The target is a lactococcin 972 family bacteriocin from Streptococcus.

Target sequence: MKKLRQFILLGTLLATTTYGITAFAATYGNNAHGVKNTEHFQLYYVGEAWTNQRGNSAWIKYYRNGSFIGSAVAYKDNWRTDNGKVYDSVTIWDSMNPWAPKTTFTYKL

Starting antibody Fv, numbered sequentially along its heavy (H:) and light (L:) chains: VH: QVQLVQSGAEVKKPGASVKVSCKAFGYTFTDHHIHWVRQAPGQGLEWVGWILPNAGYTNYAQKFQGRVTMTRDTSISTAYMELSRLRSDDTAVYYCARRGLEYNTLDIWGQGTMVTVSS VL: DIQMTQSPSSVSASVGDRVTIACRASESIGNGLNWYQQRPGKAPQLLIYAANNLQSGVPSRFSGSGSGTDFTLTINSLQPEDFATYYCQQYYGAHWTFGGGTKLEIK

Predicted starting complex, target first:
């Protein structure tokens, strides 16, 4: 398990630049304010969040068996004077056990 | 060997600025957030913020907004934290820590940099 | 911001004892909690992630439990190297926060 998981992680990190067909993604919002969930063959998820709106956040939060396990939270401080966006990301490993609780997510724009 | 190596101790007067460096070894620097956490003498840990080195995205604790700036130089795998308008209560050890790729953990920590602010 | 309250602030114990340390969040954080150990003069080290998962290389005498607002770190059969300060830390919110710490001292 550990050896296989490490191999898959390494292969997927390399494959994220070359393996477009091994991933399923959903994007919510727009280029300036949004979140994205990318699922890699039920092995792991990549959550992303971004915003250019001062004093606001965009986030995606992952749950397993109803319990929160990790998130990406983009919050742009009101003090910021630039027009750039802020960004966060998280990787959530799924279980290789087919009977394990399903990973779900919620988000806020 | 994965490690974070920080710059040496600093002594500053009130009103000055300090810039602490954190050099990464043994991993792909641009893949991981770098967090900054400080600890005043005899006190607990206090989160300052993070930078994501890829594009330089940052997130700061509200307490430090307007006084902290986090930057990086990806060509030398180094993150920086600059704190301006120093006060005596900014005296602390400042740690950098790497966020793990899985979950939201701080899995590797630098050795810490003592910053002393005194008149 | 989400406040994290640890108790007790300190505890004295002997080698071989079982110790529990509590951490409470001001709002539900699910399993979004990590535990760190800090030995005197050293940087913190990750012990437990996502409330109840041992970090690689951490002895099995350490365990974490709880979810929502109430969390516990348990150390079974204390060893001399376990005398340190322990911190909980939440990552549910946009701004991360640590508990105040629990110092574990030798009796």
């Amino acid at each position: 398990m550990k050896k296989l998981r490490q191999f898959i992680l390494l292969g997927t990190l390399l494959a994220t630049t070359t393996y477009g067909i091994t991933a399923f993604a959903a994007t919510y919002g727009n280029n300036a304010h949004g979140v994205k969930n990318t699922e890699h063959f039920q092995l792991y998820y990549v959550g992303e969040a971004w915003t250019n709106q001062r004093g606001n956040s965009a986030w995606i939060k992952y749950y397993r068996n109803g319990s929160f396990i990790g998130s990406a939270v983009a919050y742009k401080d009101n003090w910021r004077t630039d027009n750039g966006k802020v960004y966060d990301s998280v990787t959530i490993w799924d279980s290789m056990n087919p009977w394990a609780p399903k990973t779900t997510f919620t988000y806020k724009l | 060997q994965v490690q974070l190596v920080q710059s040496g101790a600093e002594v500053k007067k009130p009103g000055a600025s300090v810039k602490v460096s954190c050099k990464a070894f043994g991993y792909t620097f641009t893949d991981h957030h770098i967090h900054w956490v400080r600890q005043a003498p005899g006190q607990g840990l206090e989160w300052v913020g993070w930078i994501l080195p890829n594009a330089g995205y940052t997130n700061y604790a509200q307490k430090f907004q307007g006084r902290v700036t986090m930057t990086r130089d990806t060509s030398i795998s180094t993150a920086y934290m600059e704190l301006s308008r120093l006060r005596s209560d900014d005296t602390a050890v400042y740690y950098c820590a790497r966020r793990g790729l899985e979950y939201n953990t701080l899995d590797i920590w630098g050795q810490g940099t003592m910053v002393t602010v005194s008149s | 911001d989400i406040q994290m309250t640890q108790s007790p602030s300190s505890v004295s114990a002997s080698v071989g004892d079982r110790v529990t340390i509590a951490c409470r969040a001001s709002e539900s954080i699910g399993n979004g909690l990590n535990w760190y150990q800090q030995r005197p003069g050293k940087a913190p080290q990750l012990l437990i992630y996502a409330a109840n998962n041992l970090q690689s290389g951490v002895p099995s005498r350490f365990s974490g439990s709880g979810s929502g607002t109430d969390f516990t770190l348990t150390i079974n059969s204390l060893q001399p190297e376990d005398f340190a300060t322990y911190y909980c830390q939440q990552y549910y919110g946009a701004h991360w926060t640590f508990g105040g710490g629990t110092k574990l001292e030798i009796k």

All structures and binding changes here are computed predictions, not measurements.

Judge the H:H33->Q variant: does binding to the target drop?

Prediction: Yes, it drops. H:H33 hydrogen-bonds to target D88, whereas glutamine hardly reaches it. The binder shifts, and although H:Y103 gains contact with target I92, this apparently does not make up for the lost bond. The start remains the running best.

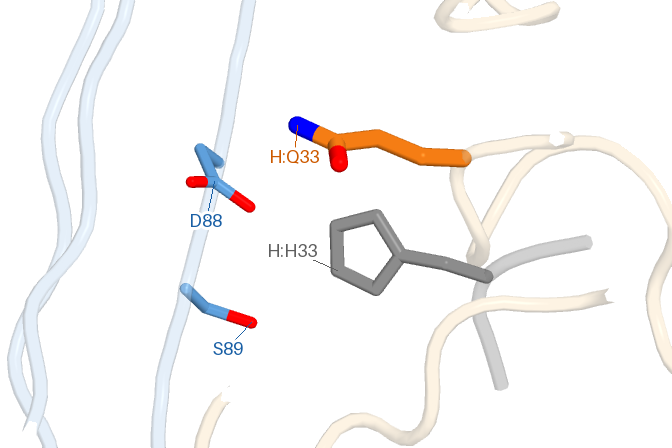
H:H33->Q beside target D88 and S89, with the old side chain gray, the new one orange and target residues blue. Each close-up shows one of several predicted models, with close polar atoms joined by dashes; the text goes by what most predictions agree on, which may be fewer bonds.

Does H:T58->S/H:R99->H/L:I29->F disrupt association with the target?

Prediction: Yes, severely. Beforehand, H:R99 forms a salt bridge with target D88 and a hydrogen bond to the S89 backbone, L:I29 grazes target F68, and H:T58 has no stable contact. The variant cannot be placed reliably. Losing the arginine is the likeliest cause, though this design does not isolate it.

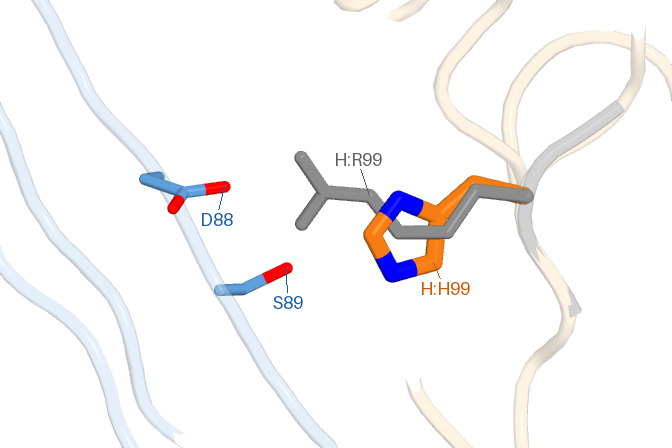
H:R99->H near target D88 and S89, overlaid on the earlier pose.

Where does H:E102->F stand relative to the running best in binding the target?

Prediction: Far ahead, and it becomes the running best. Glutamate forms a salt bridge with target R5 and lies against W93. Phenylalanine gives up the bridge and packs against target T91 and W93, while H:Y103 gains contact with target I92. An aromatic ring seems to suit this patch better than a charge.

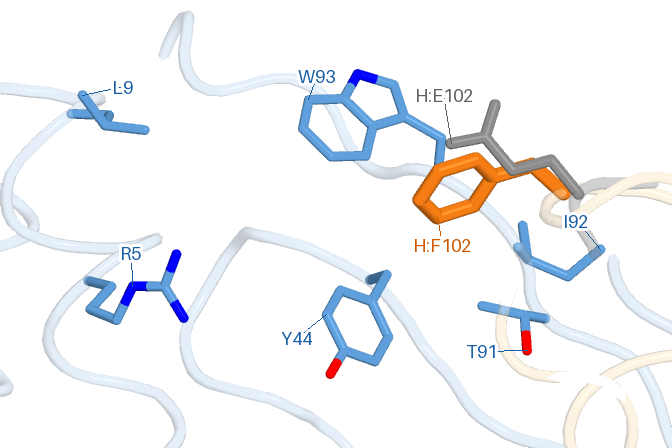
H:E102->F among target R5, Y44, T91 and W93.

How would binding shift if the binder took on L:Y91->F?

Prediction: It would probably not shift, so tyrosine stays. Phenylalanine retains contact with target F68 but loses the packing and backbone hydrogen bond at I69, suggesting that the hydroxyl adds little overall.

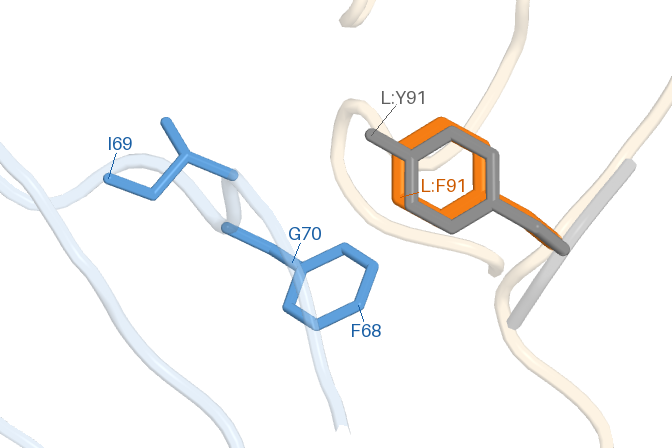
L:Y91->F beside target F68, I69 and G70.

Judge the H:Y57->L/H:L101->R/L:Y92->L design: does binding drop?

Prediction: Yes, it drops sharply. In the running best, H:Y57 covers target K85, V86 and Y87, L:Y92 rests on target K61 and F68, and H:L101 only brushes target T91. Removing two rings and adding a charge leaves no dependable pose, so the blame cannot be divided.

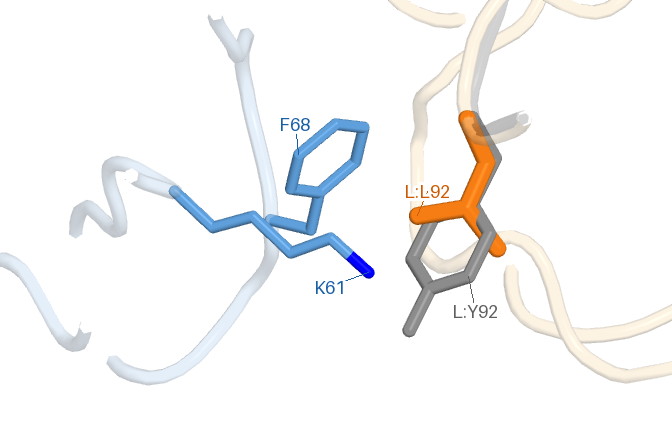
L:Y92->L beside target K61 and F68.

Does H:R99->Y disrupt the binder's association with the target?

Prediction: Yes, association is badly disrupted. Arginine engages target D88 and the S89 backbone, and with tyrosine the binder's position becomes uncertain. A neutral ring cannot form the salt bridge, so this site probably needs a long, positive side chain, which also fits the earlier design with histidine here.

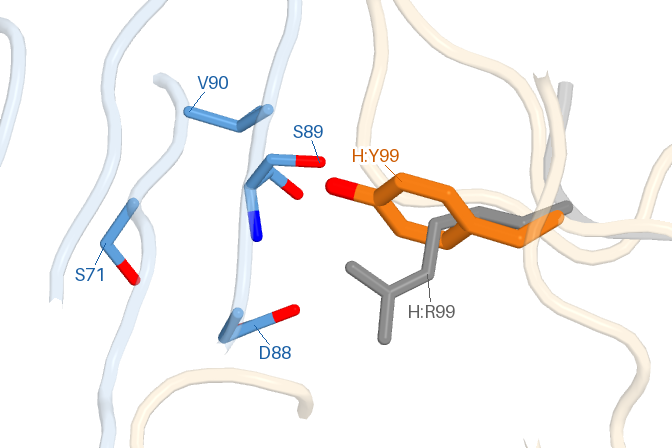
H:R99->Y near target D88, S89 and V90, overlaid on the earlier pose.

Where does H:Y103->L stand against the running best?

Prediction: Far behind. Tyrosine hydrogen-bonds to target R64 and the W93 backbone, packs against I92, and pairs backbone to backbone with T91. Leucine keeps only a faint touch on T91, and a new contact between H:Q62 and target W79 does not compensate. Both ring and hydroxyl may help seat this loop along the target strand.

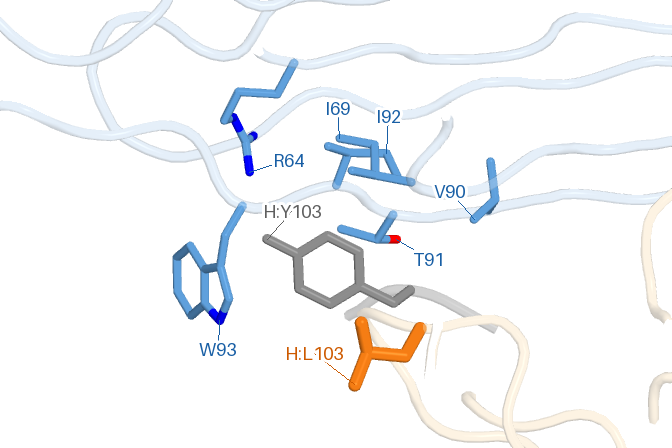
H:Y103->L among target R64, T91, I92 and W93.

How would binding shift with H:N104->P?

Prediction: It would likely weaken greatly. Asparagine hydrogen-bonds to the backbone of target S71, while the proline variant finds no convincing position. Proline lacks the side-chain amide and restricts the backbone, and either could unsettle CDR-H3.

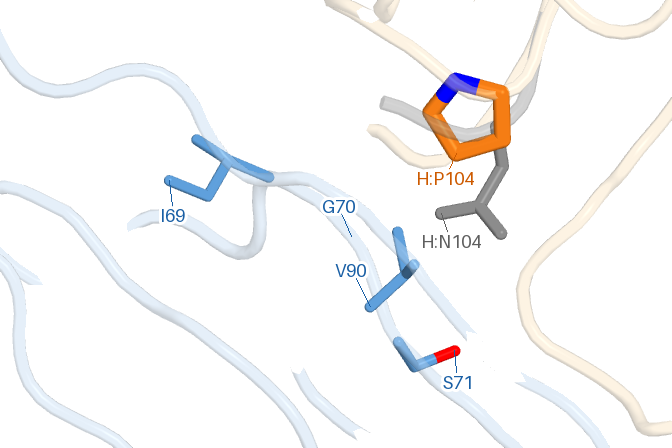
H:N104->P near target I69, G70, S71 and V90.

Judge the L:A94->L variant: does binding to the target drop?

Prediction: No, it climbs, and the substitution joins H:E102->F in the running best. Both side chains lie against target Y75, and leucine may offer that ring more nonpolar surface. H:Q65 loses its hydrogen bond to target D77, however, so the contacts alone do not explain the gain.

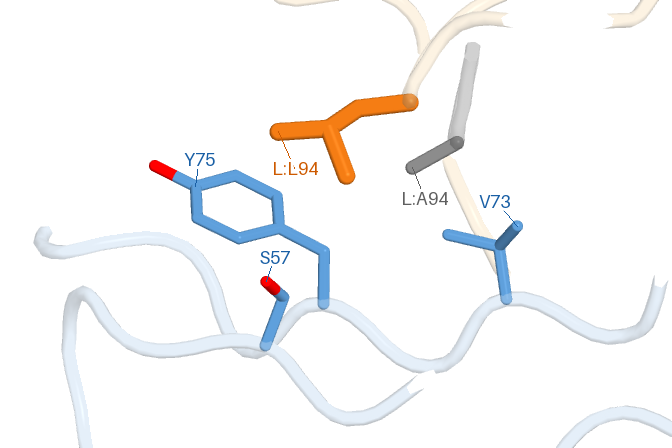
L:A94->L beside target S57, V73 and Y75.

Does H:N104->W disrupt association with the target?

Prediction: Yes, severely. The asparagine that bonds to the target S71 backbone gives way to a bulky ring, and no reliable complex emerges. Together with the proline result, this suggests a need for a compact polar side chain.

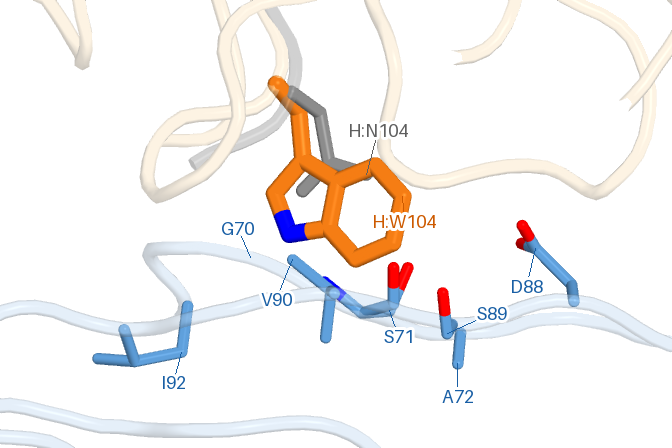
H:N104->W near target G70, S71 and V90, overlaid on the earlier pose.

Where does L:Y92->F stand relative to the running best?

Prediction: Level with it, and tyrosine is kept. Either residue packs against target K61 and F68 and bonds to K61 through its own backbone, so the hydroxyl appears dispensable here.

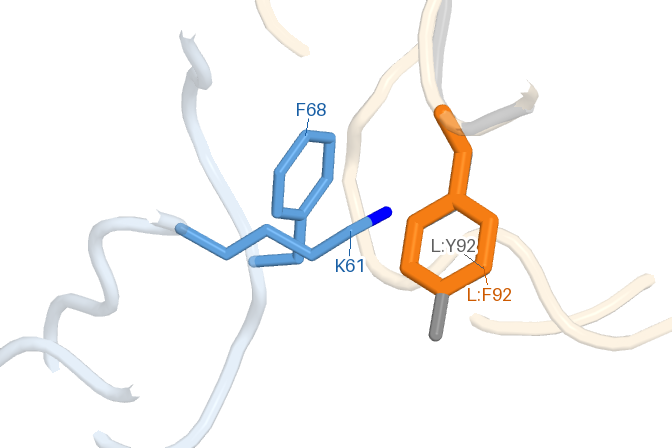
L:Y92->F beside target K61 and F68.

How would binding shift if the binder took on H:H32->Y/L:G30->E/L:H95->P?

Prediction: It would likely weaken. Where glycine only grazes target F68, L:E30 packs against target Y63 and F68 and hydrogen-bonds to Y63. But proline loses the contact of L:H95 with target Y75, and heavy-chain contacts with target V86, D77 and the W93 backbone also go. Neither residue at H:32 engages the target steadily. The losses seem to outweigh the gains, though no single substitution can be blamed.

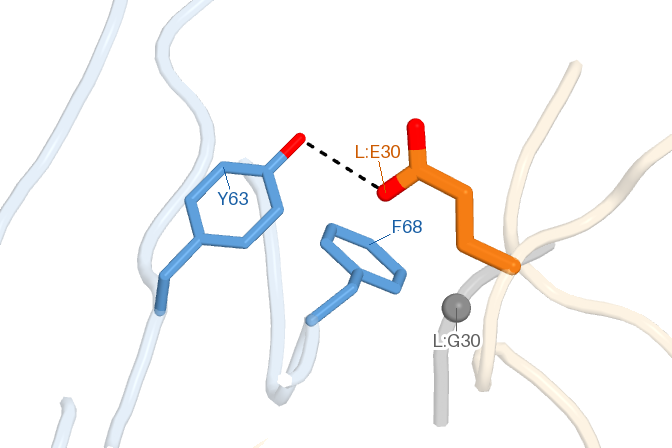
L:G30->E beside target Y63 and F68.

Judge the H:W50->Y/L:N31->F/L:Y92->W design: does binding drop?

Prediction: Yes, steeply. H:Y50 keeps the contact with target D88 and adds a hydrogen bond to the Y87 backbone, while both light-chain positions retain their partners among target K61, S67 and F68. Elsewhere, H:Y57 loses target V86 and H:Y103 loses its bond to the target W93 backbone. These modest changes do not readily explain so large a fall.

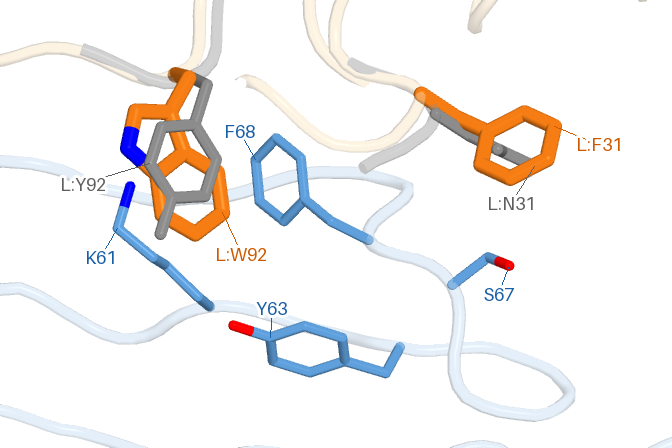
L:N31->F/L:Y92->W near target K61, Y63, S67 and F68.

Does L:G30->E/L:Y91->F/L:L94->A disrupt association with the target?

Prediction: No, association is promoted, and this becomes the running best, with alanine restored at L:94. L:E30 again bonds to target Y63 and packs against Y63 and F68. L:F91 keeps target F68 but releases I69, and L:A94 still meets target Y75. H:F102 gains target Y44, L:Y92 gains a hydrogen bond to target K61, and L:N31 trades backbone pairing with target F68 for packing, while H:Y103 loses target W93. The glutamate plausibly helps by reaching surface that glycine cannot, but it is not isolated and also appears in a design predicted to bind worse.

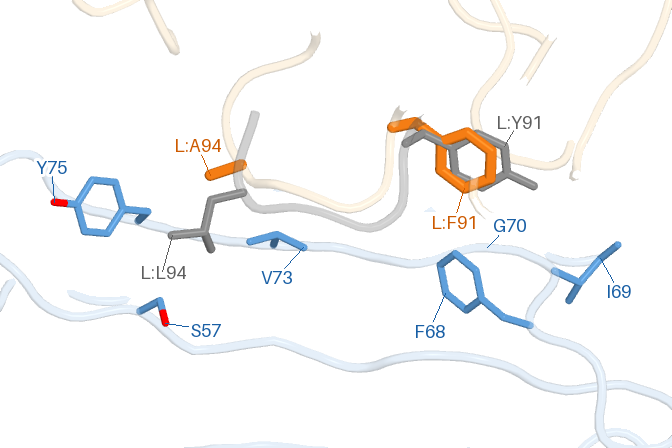
L:Y91->F/L:L94->A near target F68, I69, V73 and Y75.

Where does H:Y57->L/L:E30->I/L:H95->R stand against the running best?

Prediction: Far behind. Beforehand, H:Y57 lies on target V86 and Y87, L:E30 bonds to target Y63, and L:H95 skims target Y75 and D77. The new pose is too uncertain to read. Isoleucine cannot make the glutamate's hydrogen bond, and both designs containing H:Y57->L fare badly, but neither explanation is tested alone.

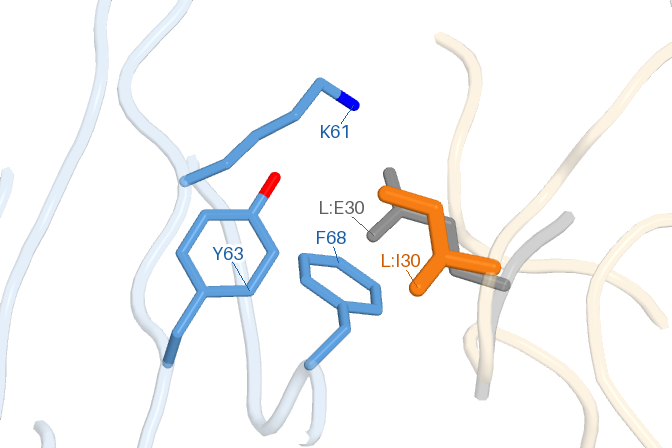
L:E30->I beside target K61, Y63 and F68.

How would binding shift with H:H33->P/L:F91->Y/L:H95->R?

Prediction: It would likely weaken greatly. L:R95 turns a faint contact with target D77 into a salt bridge, and L:Y91 regains its bond to the target I69 backbone. However, proline removes the H:H33 bond to target D88, H:Y103 loses target R64, and L:A94 leaves target Y75. The missing histidine is a plausible cause, given the earlier glutamine result.

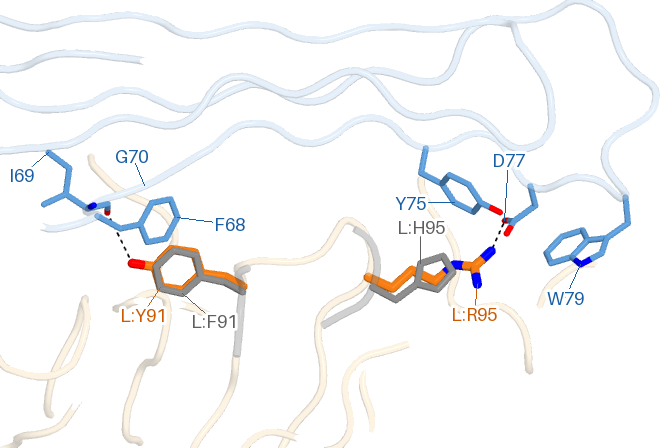
L:F91->Y/L:H95->R near target F68, I69, Y75 and D77.

Judge the H:H33->S variant: does binding to the target drop?

Prediction: Yes, it drops sharply. Serine makes no lasting contact and is probably too short to replace the histidine's hydrogen bond to target D88. Glutamine, proline and serine all lose that bond, and every design carrying one falls behind.

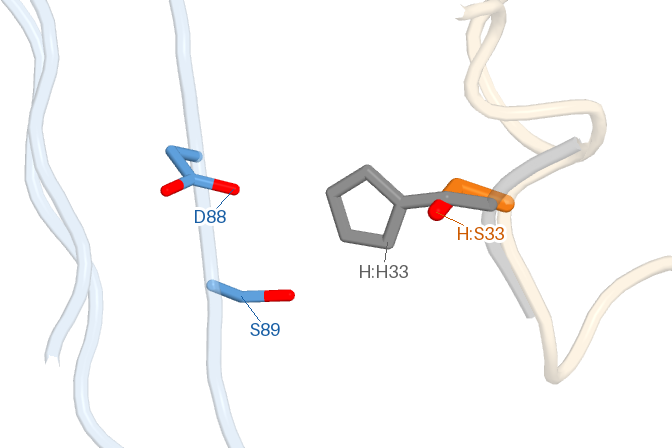
H:H33->S beside target D88 and S89.

Which design is best overall?

Prediction: The one carrying H:E102->F/L:G30->E/L:Y91->F, which has a confidently modelled interface and is expected to bind far better than the start.

Its sequence: VH: QVQLVQSGAEVKKPGASVKVSCKAFGYTFTDHHIHWVRQAPGQGLEWVGWILPNAGYTNYAQKFQGRVTMTRDTSISTAYMELSRLRSDDTAVYYCARRGLFYNTLDIWGQGTMVTVSS VL: DIQMTQSPSSVSASVGDRVTIACRASESIENGLNWYQQRPGKAPQLLIYAANNLQSGVPSRFSGSGSGTDFTLTINSLQPEDFATYYCQQFYGAHWTFGGGTKLEIK

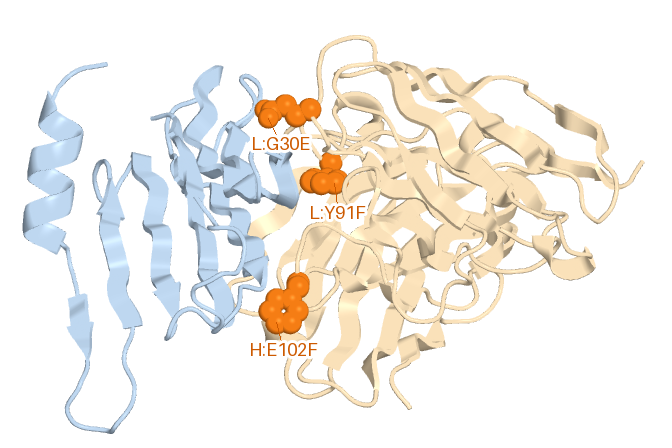
The final complex, with the target pale blue, the binder pale orange and side chains that differ from the start as orange spheres.

What does this target want from a binder?

The predictions favor precise polar partners along the target's strands: histidine at H:33 and arginine at H:99 for target D88, and asparagine at H:104 for the S71 backbone. They also favor aromatic rings in CDR-H3, with phenylalanine at H:102 against target Y44, T91 and W93, and tyrosine at H:103 reaching target R64 and I92. On the light chain, tyrosine or phenylalanine serves at L:91 and L:92 around target F68. Alanine or leucine at L:94 meets target Y75, with leucine ahead as a lone substitution. Glutamate at L:30 for target Y63, and keeping H:W50 and H:Y57 over target V86 to D88, have support only from combined substitutions.

The predictions argue against replacing either polar partner of target D88, returning glutamate to H:102, putting leucine at H:103, or placing proline or tryptophan at H:104.